Scientist: What surface of the target, a YfbU family protein, does this minibinder cover?

The target sequence is MDIKDKINTILLCDIAIHLGIETDIDPQLVKYAVSSGNDWVMKAEYSHLGVDEPSKEDRDFVTAVLNMYRGLSNAFRKLSDDEQKELVRDHHLKIHDGEIQLPGFDGNNECDYFSIIEAYQKIDRFPEQKQPIANTHSRTEHLYNAMLDEFKKIDAVNRSWDLSKEELASILSTAPRSF

The starting binder is GSILYSENLTPEEREEKEKEFKEKIEEIKKRKKEMPDEDEDDIDKFIENSIFELAYRYPLFLEEAKEFYQELKSQ

Co-folded model of the target and the binder:
Amino acid sequence: MDIKDKINTILLCDIAIHLGIETDIDPQLVKYAVSSGNDWVMKAEYSHLGVDEPSKEDRDFVTAVLNMYRGLSNAFRKLSDDEQKELVRDHHLKIHDGEIQLPGFDGNNECDYFSIIEAYQKIDRFPEQKQPIANTHSRTEHLYNAMLDEFKKIDAVNRSWDLSKEELASILSTAPRSF
Amino acid sequence: GSILYSENLTPEEREEKEKEFKEKIEEIKKRKKEMPDEDEDDIDKFIENSIFELAYRYPLFLEEAKEFYQELKSQ
Repeated sequence: MDIKDKINTILLCDIAIHLGIETDIDPQLVKYAVSSGNDWVMKAEYSHLGVDEPSKEDRDFVTAVLNMYRGLSNAFRKLSDDEQKELVRDHHLKIHDGEIQLPGFDGNNECDYFSIIEAYQKIDRFPEQKQPIANTHSRTEHLYNAMLDEFKKIDAVNRSWDLSKEELASILSTAPRSF
Repeated sequence: GSILYSENLTPEEREEKEKEFKEKIEEIKKRKKEMPDEDEDDIDKFIENSIFELAYRYPLFLEEAKEFYQELKSQ
């Protein structure tokens, strides 16, 4: 925390104390912790607020997967009805309102990925992926990365998301399986 | 399947959607300028995330979203 942030926090604590705000947060303790360099006491006292945020790498990964499925869905909706039916059958796709639903994540080992999507949806981002996000019961990161590697090479944006059925099928061929 | 590009909207509704799209474009430009220049990977991710969001929210303006993407990449 730099000096500017410390000053701002101390001033907010002083305002809260002056106004007598009823809150679960003790502004006297926060002011002490920030002023003395003892931030660790805030983690100890407010552990319910200090749940570790998902890493930047995990947030970026999930965002890339979500954007890929948006791109796949944009391309999918442009295909003929017959091509759409073939892809759904061959790759076991779940479709909701023209949006391909991602197959999910491992509920035991990839819990942070579920949390990231839920957090996005609290701010109205990625609402097209319907809850609950499916449990694959096996790790998915490596499979989504293989899909992402191929999807990035296609450069969908510069093609106005105009991908062929075969290009979609190629990307979808490594998708995780939901049980 | 081009039902999402239906011309069912009145001229006023189309103009309103275009206004929203342009406002989002300006917001994206502003936020990009506020990002530190030293991390091109973060800037590239921001650009891609923004364009995929525009394409999702404003399917009537996909070609314009592509043109905007190309403009951002040329910087």

Colleague: Its second and third helices lie across target helices and loops, covering charged residues such as K56, D60, R70 and R125 and a hydrophobic patch of F151, V157 and W161. All structures and binding changes here are computed, not measured.

Scientist: Binder Y69, in helix 3, rests against target V157 and N158. How does Y69E rank against the parent, our best design so far?

Colleague: Far below it in predicted binding. No reliable pose emerges, perhaps because a short, charged glutamate cannot cover that surface as a ring does.

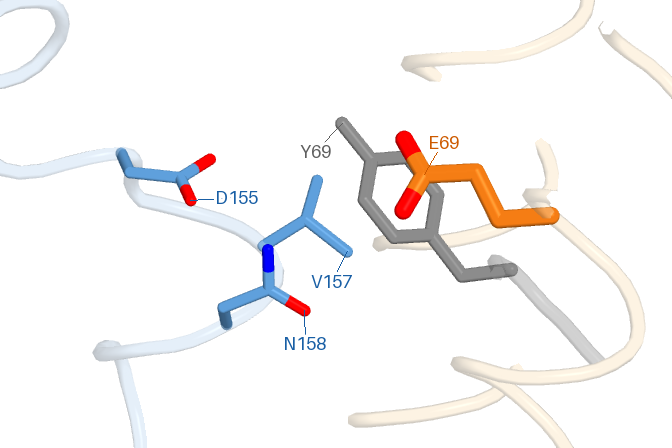
Y69E near target D155, V157 and N158, with the old side chain gray, the new one orange and target residues blue. Throughout, dashed lines are the polar contacts of just the one model drawn; the discussion ignores those that don't recur across predictions.

Scientist: Binder L9, in a loop, and E48, in helix 2, lack steady target contacts. Does L9D with E48L hurt?

Colleague: Yes, predicted binding suffers. L48 grazes target V157, binder R57 pairs with target D124, and binder K66 hydrogen-bonds to target N158's backbone. But binder F52 and Y69 lose their packing against target G71 and N158, respectively. Neither mutation can be blamed individually.

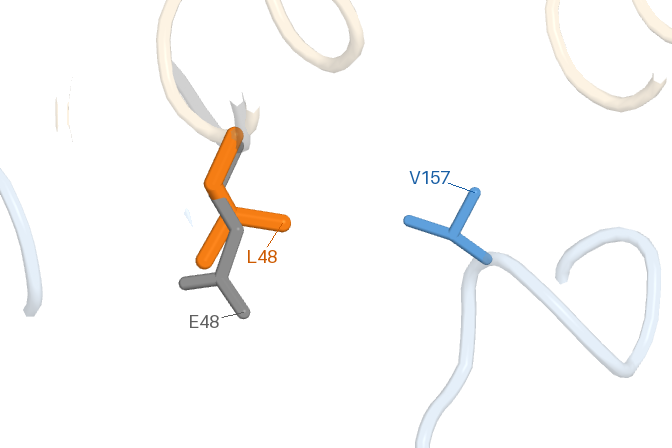
E48L beside target V157.

Scientist: What does Y69F do to the bound state? It keeps the ring that meets target V157 and N158.

Colleague: The modelled complex is destabilised, and its pose is uncertain. Only the hydroxyl is removed, so it seems to matter, though the contacts don't show why.

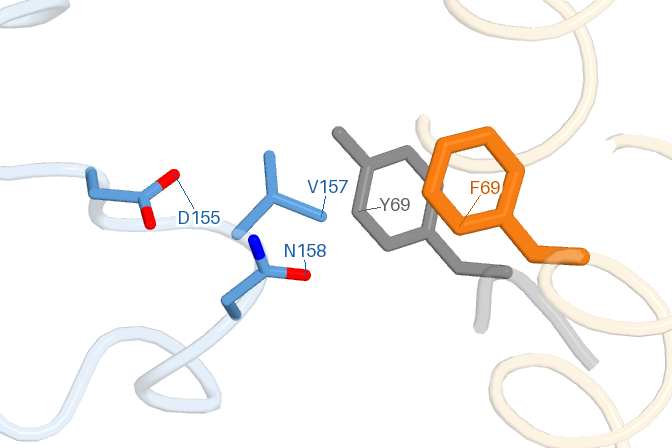
Y69F near target D155, V157 and N158.

Scientist: Binder G1 brushes target R77, and binder D42, in helix 2, forms a salt bridge with target K56. Where does G1W with D42W rank?

Colleague: Far below the parent in predicted binding, without a dependable pose. Losing the charge pair or adding bulk at either site could be responsible.

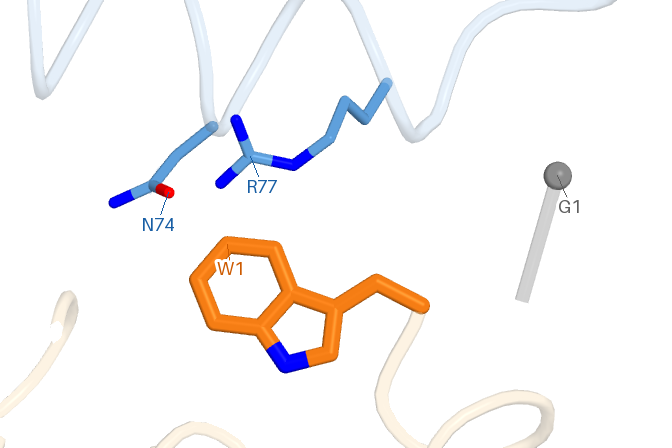
G1W overlaid on the parent's pose, near target N74 and R77.

Scientist: Binder R31, in helix 1, has no steady target partner, while F52, in helix 2, meets target N67, G71, F151, V157 and W161. Does R31K with F52Y hurt?

Colleague: No, it is predicted to help, and this variant becomes the parent. Y52 keeps that packing except at G71 and hydrogen-bonds to target W161. Binder R57 gains a salt bridge to target D124, while binder I51 leaves target V157. A ring that both packs and hydrogen-bonds is a plausible explanation, but its effect isn't separated from R31K's.

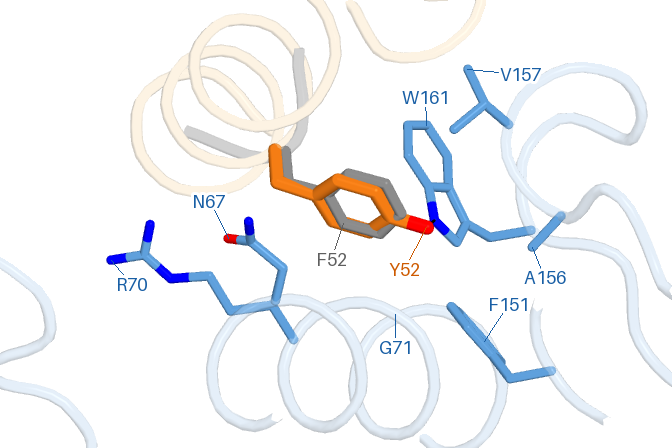
F52Y among target N67, G71, F151, V157 and W161.

Scientist: Back at binder Y69, against target V157 and N158, how does Y69K affect the complex?

Colleague: It is strongly destabilised in the prediction. K69 forms a salt bridge with target D155, and binder Y56 gains a hydrogen bond to target E99 but leaves P127. Binder E63 and Q70 lose their hydrogen bonds to target S160 and N158. Apparently a new charge pair cannot replace tyrosine's fit.

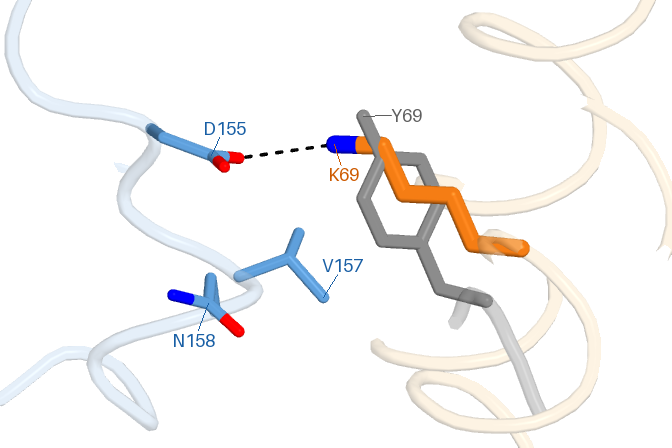
Y69K near target D155, V157 and N158.

Scientist: Binder Y56, in helix 2, lies against target R70, P127 and E128, and binder K66, in helix 3, against target N158. How does Y56Q with K66Y rank?

Colleague: Far below the parent in predicted binding, with no trustworthy pose. Glutamine may supply too little packing surface, or the new tyrosine may fit poorly.

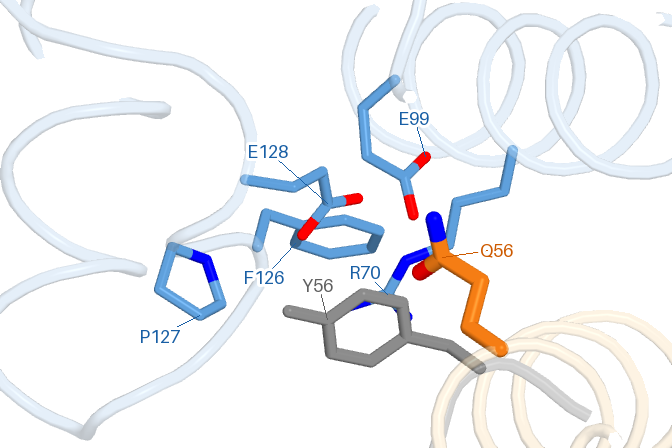
Y56Q overlaid on the parent's pose, near target R70, E99, P127 and E128.

Scientist: Binder E27, in helix 1, and L60, in a loop, make no lasting target contact. Does E27R with L60S hurt?

Colleague: Yes, computed binding weakens, although binder I51 regains target V157. The contacts don't explain the loss.

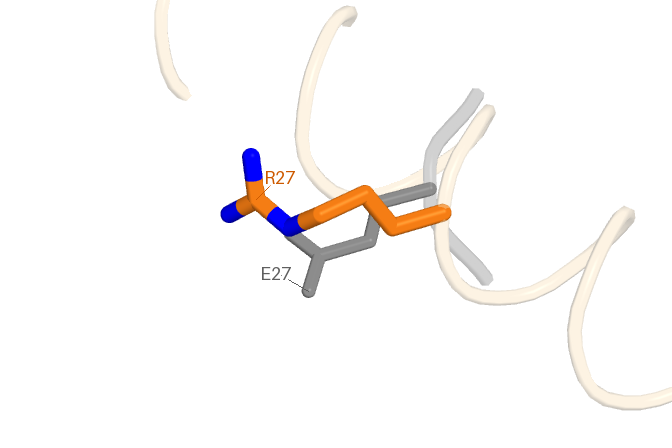
E27R, with no target residue close enough to draw.

Scientist: Binder L9 and E48 still lack steady target partners. What does L9D with E48L do to this parent's complex?

Colleague: Its predicted stability is essentially unaltered, so the parent stays. L48 skims target N67 and V157, binder I51 meets target V157, and binder Y52 reaches target R70. The pair's earlier cost seems to depend on the surrounding sequence.

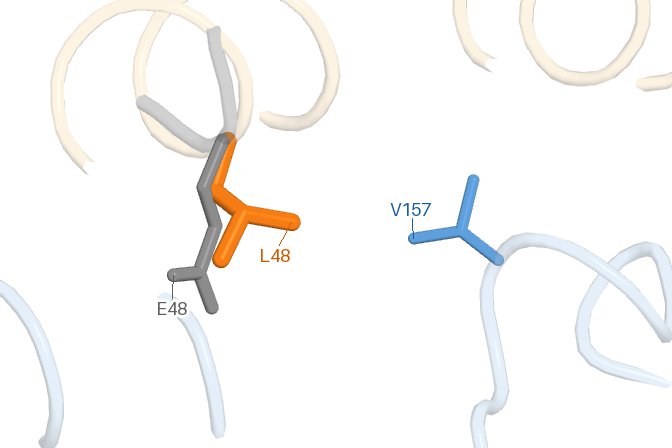
E48L beside target V157.

Scientist: Binder K33, in helix 1, doesn't consistently touch the target. Where does K33A rank?

Colleague: Level with the parent in predicted binding, and it isn't kept. Alanine makes no contact either, suggesting the long side chain is dispensable.

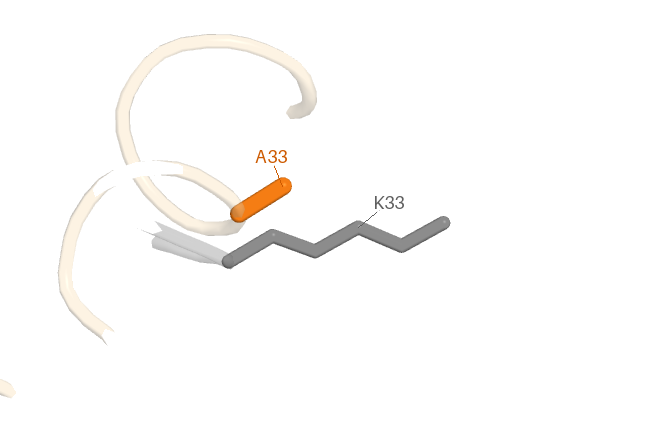
K33A, with no target residue within drawing range.

Scientist: Binder P36, in a loop, and F68, in helix 3, also lack steady target contacts. Does P36E with F68L hurt?

Colleague: No, predicted binding improves, and both mutations carry forward. Neither new residue engages the target. Altered loop flexibility or internal packing might help, but the contacts can't tell us.

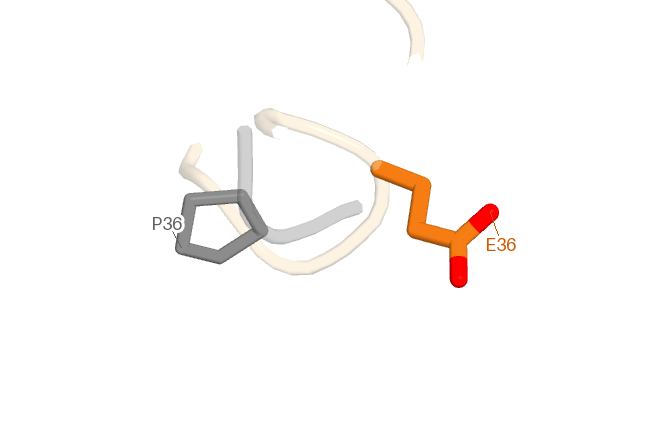
P36E, with the old binder overlaid on the new pose and no target residue nearby.

Scientist: What does E27R alone do to the bound state, given that binder E27 has no regular target partner?

Colleague: The modelled complex is greatly destabilised, with R27 also making no steady contact. Both variants carrying this charge reversal fare worse, so it may disturb electrostatics within the binder.

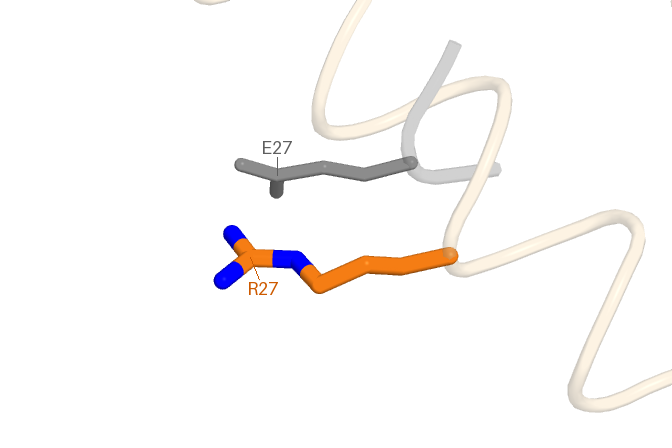
E27R, with no target residue close enough to draw.

Scientist: Binder K33 still has no stable target contact. How does K33A rank on this parent?

Colleague: Level again in the prediction, so the parent is unchanged. Alanine adds no contact, and the position appears to tolerate it.

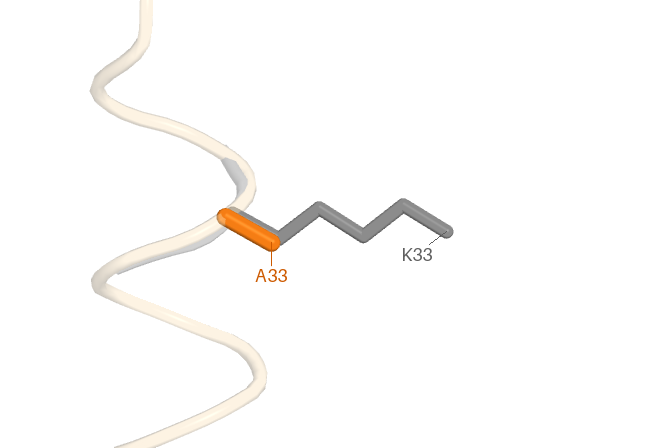
K33A, with no target residue within drawing range.

Scientist: Binder F21, in helix 1, has no persistent target contact. Does F21M hurt?

Colleague: No, it helps predicted binding and joins the parent. M21 doesn't engage the target, but binder I51 and A65 now nestle against target W161. Flexible methionine may let the helices settle differently.

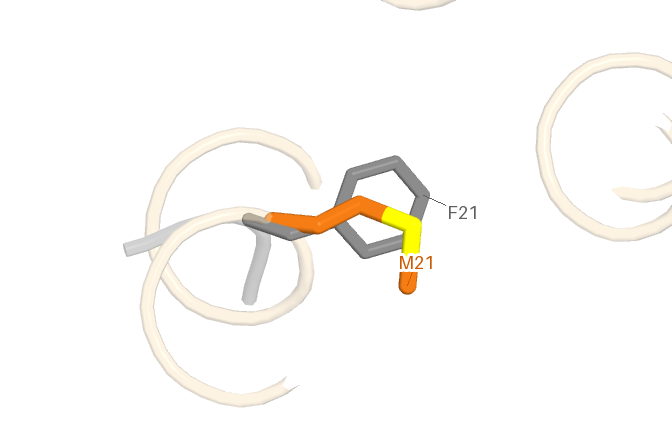
F21M, with no target residue nearby.

Scientist: Binder E48 lightly contacts target N67, and binder L62, in helix 3, leans on target W161. How does E48D with L62P affect the complex?

Colleague: It is predicted to be severely destabilised, and no clear pose emerges. Proline could distort the helix and remove leucine's packing, though aspartate also suits helices less than glutamate does.

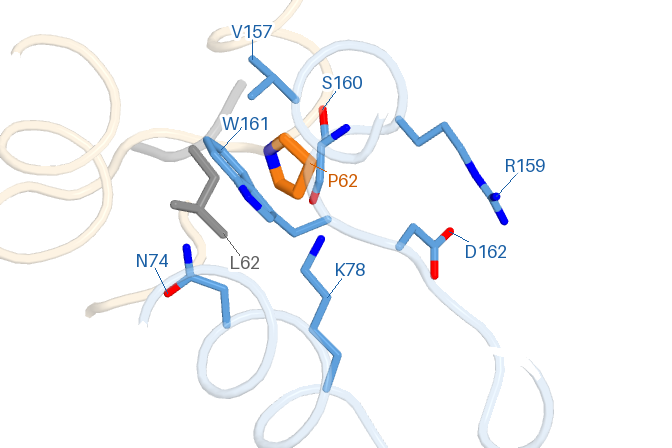
L62P overlaid on the parent's pose, near target V157, S160 and W161.

Scientist: How does K66Y rank alone, replacing the binder lysine that lies along target N158?

Colleague: Far below the parent in expected binding, with its placement unresolved. A rigid ring probably fits badly where lysine can bend, which may also have affected the earlier double variant.

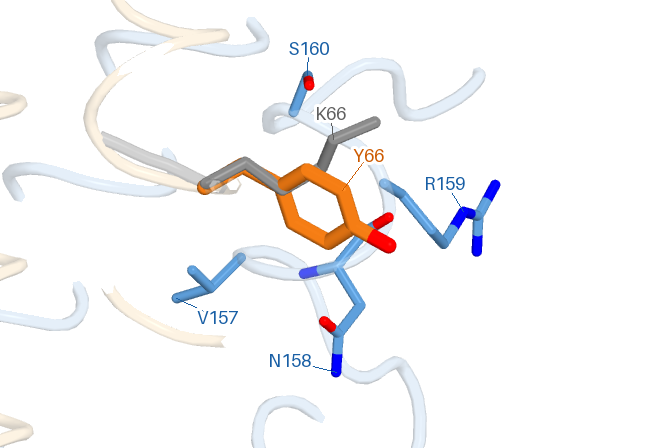
K66Y overlaid on the parent's pose, near target V157, N158, R159 and S160.

Scientist: Binder R57, in helix 2, now hydrogen-bonds to target D124's backbone. Does R57H hurt?

Colleague: No, it is predicted to be essentially neutral, and the parent stays. Histidine holds no steady target contact, so that bond probably contributes little.

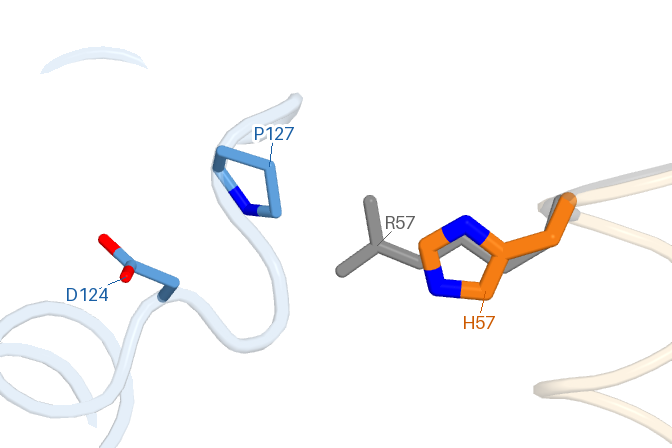
R57H near target D124 and P127.

Scientist: Which design is best overall?

Colleague: The one carrying F21M, R31K, P36E, F52Y and F68L. Its predicted binding is far better than the start's, and its interface is modelled with confidence.

Its sequence is GSILYSENLTPEEREEKEKEMKEKIEEIKKKKKEMEDEDEDDIDKFIENSIYELAYRYPLFLEEAKELYQELKSQ

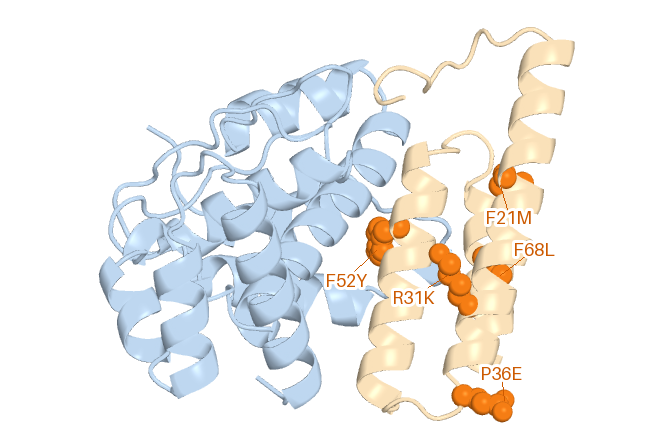
The final complex, with the target pale blue, the binder pale orange and side chains that differ from the start as orange spheres.

Scientist: So what does this target want from a binder?

Colleague: The predictions favor hydrophobic side chains at binder I51, A55, L62 and A65 around target W161, with binder Y52 both packing and hydrogen-bonding there. They favor tyrosine at binder position 69 over glutamate, phenylalanine or lysine, and flexible lysine over tyrosine at 66. The favored design also keeps binder Y56's ring against target R70 and P127, and matches charges: binder D42 with target K56, binder K45 with target D60, and binder E53 with target R70 and R125. Polar binder N49, E63 and Q70 hydrogen-bond to target N67, S160 and N158, though many of these contacts are never varied individually.

Away from the interface, the predictions favor methionine at binder position 21 and argue against arginine at 27. They also discourage the paired tryptophans at 1 and 42, and proline at 62 combined with aspartate at 48.